# Fitting a minibinder to a DUF4160 protein

How does a small protein grip a surface that mixes grease with charge? This site on a DUF4160 domain-containing protein from Gammaproteobacteria sets leucines and valines beside lysines, arginines and glutamate. A binder has to cover the nonpolar groups while leaving the charged ones either water or a suitable partner.

Target sequence: MPTVLRLDGYKFFFYSDEGDPREPPHIHVFKAGAEAKFWLVPEVQLARNDGFDAKSLRNITTLVVKHRKTLEEAWYDYFA

The starting binder has 69 residues, with two helices and an N-terminal loop facing the site: SQHQSFDPDLTADTLRERLRVAQNVERVFIDDMRRRGGSRRNRRITRDFRREFNGFYQDIRRAIREREQ

Nothing here has been tested at the bench: all structures and binding effects are computed. Each round mutates the baseline, meaning the best design so far. Mutations always refer to the binder.

Round 1. What does V25A do? Binder V25, in the first helix, rests against target L46 and L57. Result: predicted binding is much weaker, and the mutation is dropped. The model finds no reliable way to seat the variant. Alanine lacks valine's branching methyl groups, so it probably cannot reach far enough to cover the leucines.

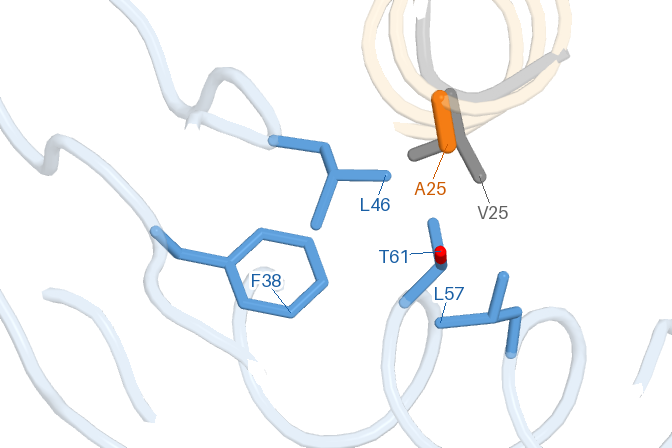
V25A overlaid on the earlier pose near target F38, L46, L57 and T61, with the old side chain gray, the new one orange and target residues blue. Each close-up shows one of several predicted models, with close polar atoms joined by dashes; the text goes by what most predictions agree on, which may be fewer bonds.

Round 2. How does the charge reversal E52R fare? Binder E52, in the second helix, lies against target A54, K55 and R58 and forms a salt bridge with R58. Result: the mutation is expected to reduce affinity sharply, so the baseline stands. No dependable complex emerges. A likely cause is repulsion between the new arginine and the target's positive K55 and R58.

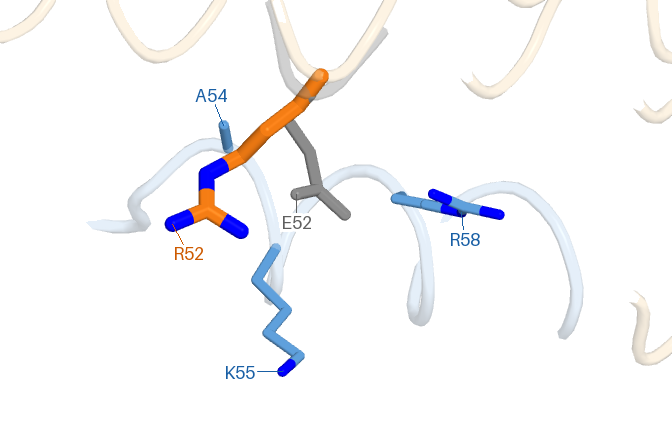
E52R superimposed on the earlier pose, with target A54, K55 and R58.

Round 3. What about V25Q? This puts a longer, polar side chain in place of the valine touching target L46 and L57. Result: predicted binding is far weaker, with no trustworthy placement, and valine stays. Burying an amide against leucines would cost it hydrogen bonds to water. Taken with alanine, this suggests that the position needs both bulk and nonpolar character.

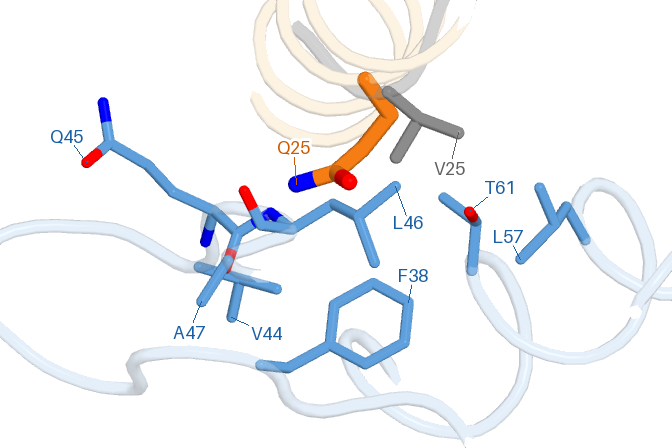
V25Q overlaid on the earlier pose, among target residues including F38, L46, L57 and T61.

Round 4. What happens with T46S? Binder T46 sits in the second helix and has no lasting contact with the target. Result: the mutation is expected to enhance affinity, and it joins the baseline. The serine, one methyl group smaller, does not engage the target either, so the contacts leave this gain unexplained.

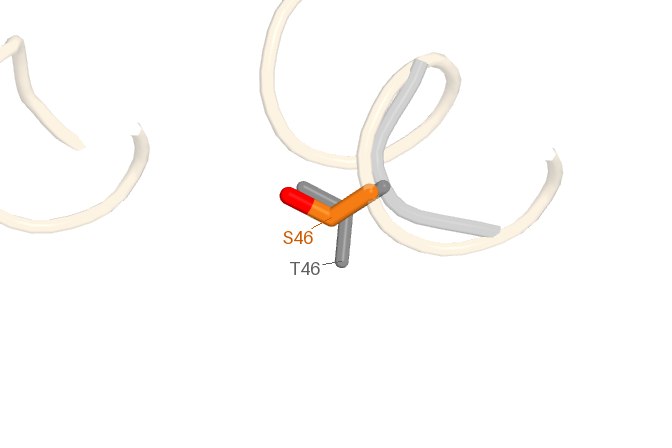
T46S, with no target residue near enough to draw.

Round 5. How does Q4F affect the loop? In the current baseline, binder Q4 hydrogen-bonds to target T62, rather than to R58 as it did at the start. Result: predicted binding is much weaker, and Q4 is retained. The variant's position on the target is uncertain. Phenylalanine cannot replace the amide's hydrogen bond, and its ring may sit poorly beside these polar groups.

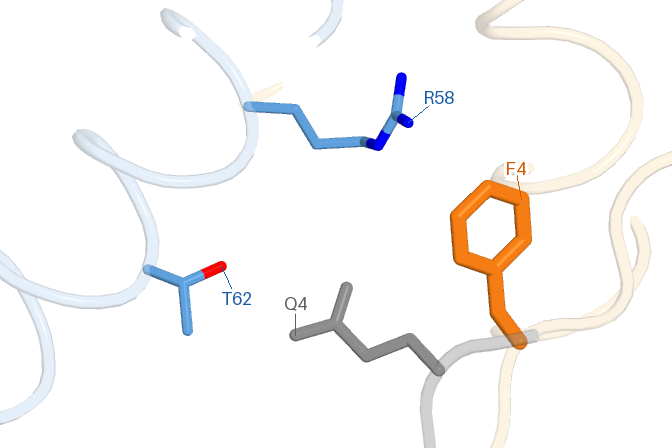
Q4F beside target R58 and T62.

Round 6. What comes of F56M? The ring of binder F56, in the second helix, leans on target R58 and T61. Result: this swap is expected to reduce affinity greatly and is discarded. Methionine still touches R58 but loses T61, which binder V25 now contacts. A flat aromatic ring may suit the arginine and its surroundings better than a flexible chain does.

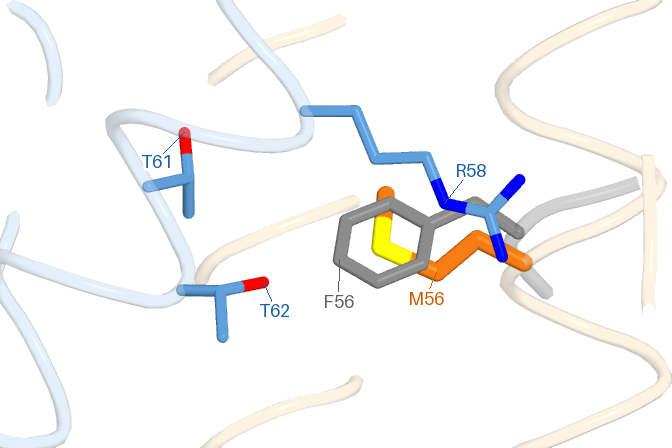
F56M with target R58, T61 and T62.

Round 7. What is the effect of N24I? Binder N24, in the first helix, touches target Q45 and hydrogen-bonds to the backbone of target L46. Result: predicted binding becomes far weaker, so the baseline is unchanged. The model cannot settle on a bound arrangement. Isoleucine's side chain offers no hydrogen bond, which could leave a backbone group on the target's strand covered but unpaired.

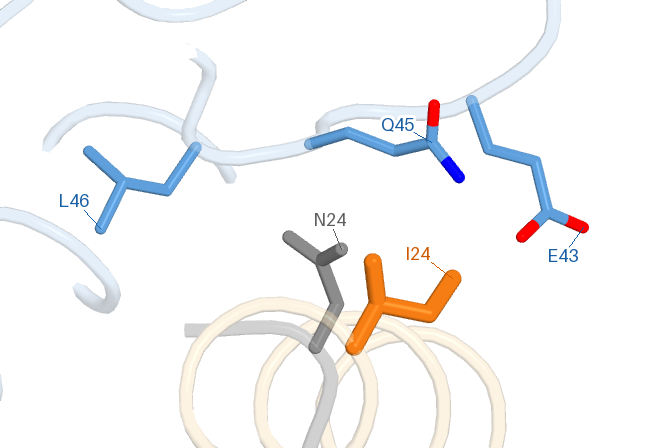
N24I laid over the earlier pose, with target E43, Q45 and L46.

Round 8. How does V25A behave with T46S in place? Binder V25 still sits against target L46 and L57. Result: the mutation is again expected to reduce affinity sharply and is set aside. As before, no convincing complex forms in the model. Whatever the serine contributes, it apparently cannot make up for the lost nonpolar contact.

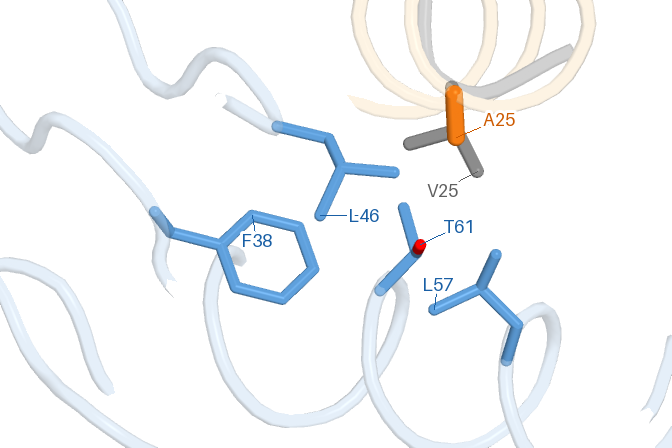
V25A near target F38, L46, L57 and T61.

Round 9. What does Q2L bring? Binder Q2, near the tip of the N-terminal loop, only grazes target R58. Result: predicted binding is much weaker, and glutamine stays. The variant has no well-defined position on the target. Such a faint original contact does not explain a loss this large, though a greasy residue might alter how the loop settles.

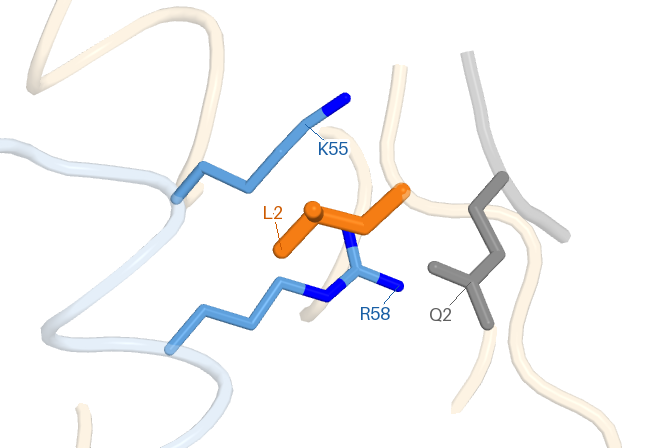
Q2L superimposed on the earlier pose, near target K55 and R58.

Round 10. What follows from L10I? Binder L10 lies in the loop before the first helix and makes no consistent target contact. Result: the mutation is expected to enhance affinity greatly and is carried forward with T46S. Isoleucine has no consistent contact here either, but binder E17 gains one with target V65, and binder V25 with target F38. Moving the side chain's branch closer to the backbone may reshape the loop and help seat the helix.

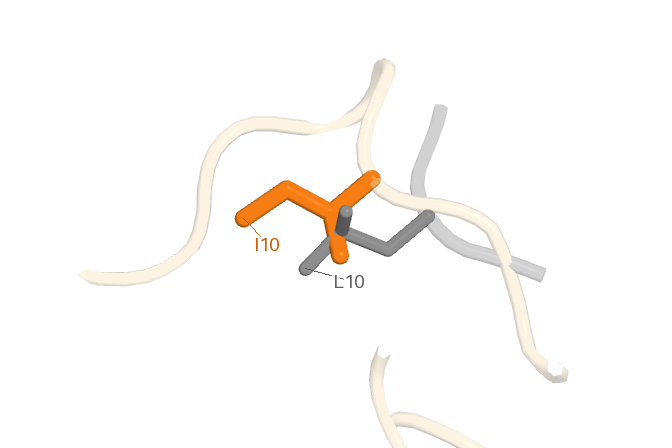
L10I, with no target residue within drawing range.

Round 11. How does F56E fare? An acid replaces the binder ring that rests on target R58 and T61. Result: predicted binding is far weaker, and F56 remains. Glutamate could in principle pair with R58, yet no reliable complex is found. Since methionine also falls short, the ring's broad face probably matters more here than an opposite charge or nonpolar character alone.

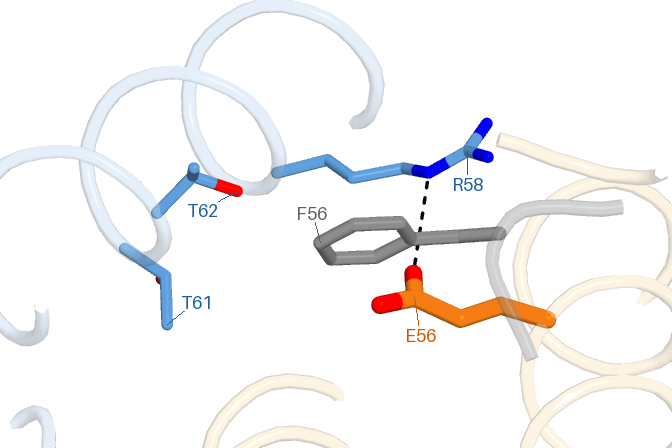
F56E alongside target R58, T61 and T62.

Round 12. What do R18I/A63G do together? Binder R18, in the first helix, touches target T62, while binder A63, in the second, has no regular target contact. Result: predicted binding is stronger, and both mutations enter the baseline. I18 meets target T62 and V65, and G63 stays out of the interface. In the binder's loop, Q4 gains a hydrogen bond to target R58, F6 a contact with T62, and D7 a salt bridge with K66. Binder F56 loses touch with target T61. Isoleucine plausibly suits the nonpolar V65, but neither mutation is tested alone, so the credit belongs to the pair.

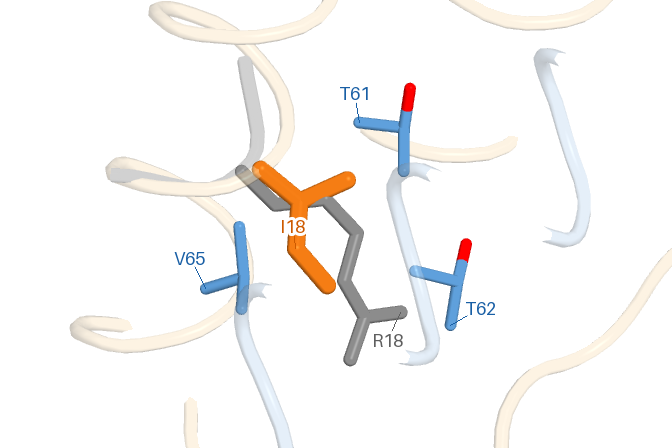
R18I with target T61, T62 and V65.

Round 13. What happens with E52Q? Binder E52 now forms salt bridges with target K55 and R58, as well as touching A54. Result: predicted binding is about the same, so the baseline holds. Glutamine keeps only the A54 contact, and binder Q4 and D59 lose their hydrogen bond and salt bridge to target R58. These pairings may be worth little overall, perhaps because water competes for them.

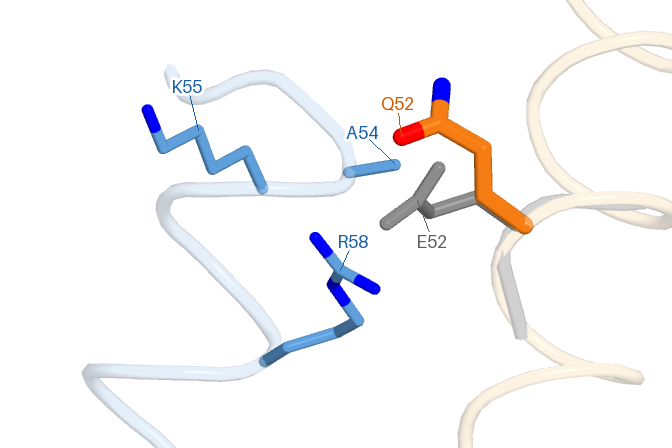
E52Q next to target A54, K55 and R58.

Round 14. How does the first helix respond to R20P? Binder R20 merely brushes target E43 at this stage. Result: affinity is expected to change little, and the mutation is not adopted. Proline makes no lasting target contact. Binder D9 gains a salt bridge with target K66 and binder F56 regains T61, while binder Q4 loses its bond to R58 and binder E17 its contact with V65. Proline often disrupts helices, but here the gains and losses may roughly cancel.

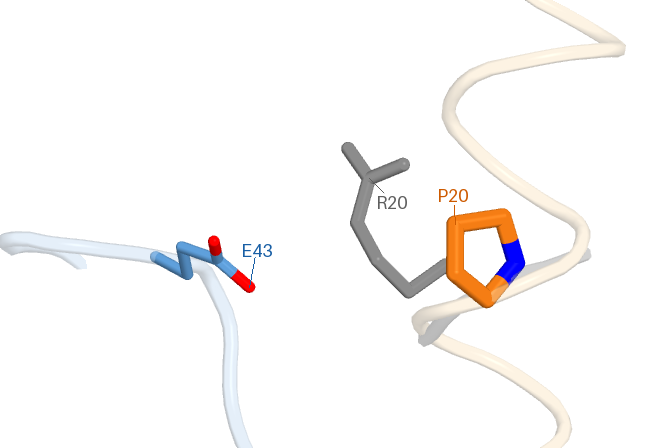
R20P near target E43.

Round 15. What about E52L? A nonpolar side chain replaces the binder glutamate that touches target A54 and pairs with K55 and R58. Result: predicted binding is essentially unchanged, and E52 is kept. Leucine touches the same residues without salt bridges, while binder F6 loses contact with target T62. With both neutral substitutions tolerated, the earlier arginine result probably reflects added positive charge more than lost negative charge, although the baseline has since changed.

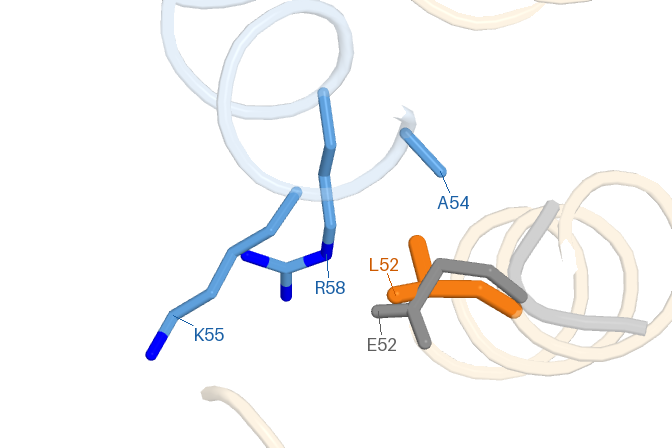
E52L with target A54, K55 and R58.

Round 16. What does E17S change? Binder E17, in the first helix, lies against target V65 and forms a salt bridge with R68. Result: no real shift in affinity is expected, and the baseline stays. The short serine only skims V65 and gives up the salt bridge, suggesting that this charge pair also contributes little.

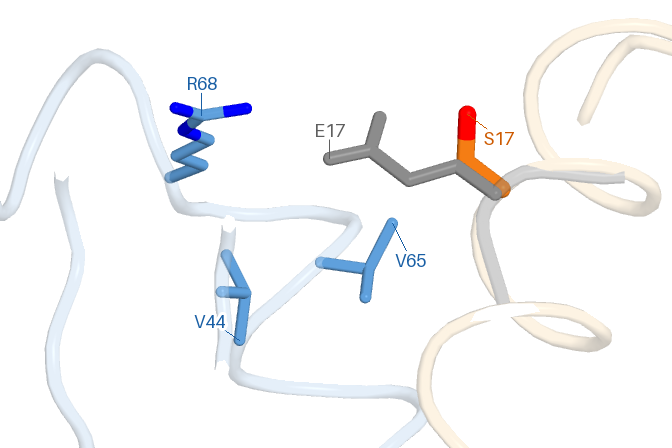
E17S near target V44, V65 and R68.

Round 17. What is the effect of R40E? Binder R40, in the second helix, has no persistent target contact. Result: predicted binding holds level, so the mutation is left out. Glutamate makes no such contact either, which probably explains why this charge reversal is tolerated.

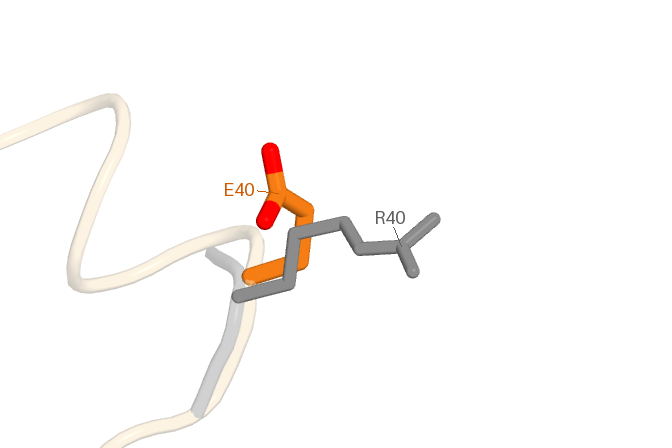
R40E, with no target residue close enough to show.

The best design overall is the one from round 12, carrying L10I/R18I/T46S/A63G. Its predicted binding is much stronger than the starting design's, and its interface is modelled with confidence. In this complex, binder I10 also touches target K66.

Final sequence: SQHQSFDPDITADTLREILRVAQNVERVFIDDMRRRGGSRRNRRISRDFRREFNGFYQDIRRGIREREQ

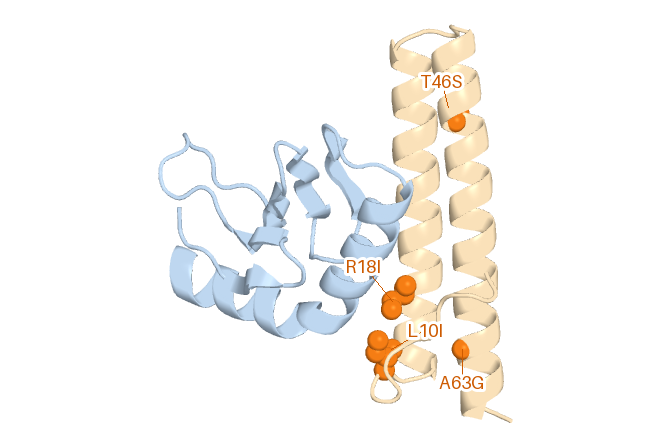
The whole final complex, with the target pale blue, the binder pale orange and side chains that differ from the start as orange spheres.

So what does this target want? The predictions favor a branched, nonpolar valine at binder position 25 against target F38, L46 and L57, a hydrogen-bonding side chain at 24 for the target's L46 backbone, and an aromatic ring at 56 against target R58. Binder V21, V28, F49 and F53 extend the nonpolar contact, though none was varied. The model also favors glutamines at binder positions 2 and 4, isoleucine at 10, serine at 46, and I18 together with G63.

The salt bridges from binder E17 and E52 appear dispensable when removed singly, and positions 20 and 40 tolerate the changes tried. For stronger predicted binding, avoid a smaller or polar residue at 25, methionine or glutamate at 56, greasy replacements at 2, 4 and 24, and a positive charge at 52, where the binder faces target K55 and R58.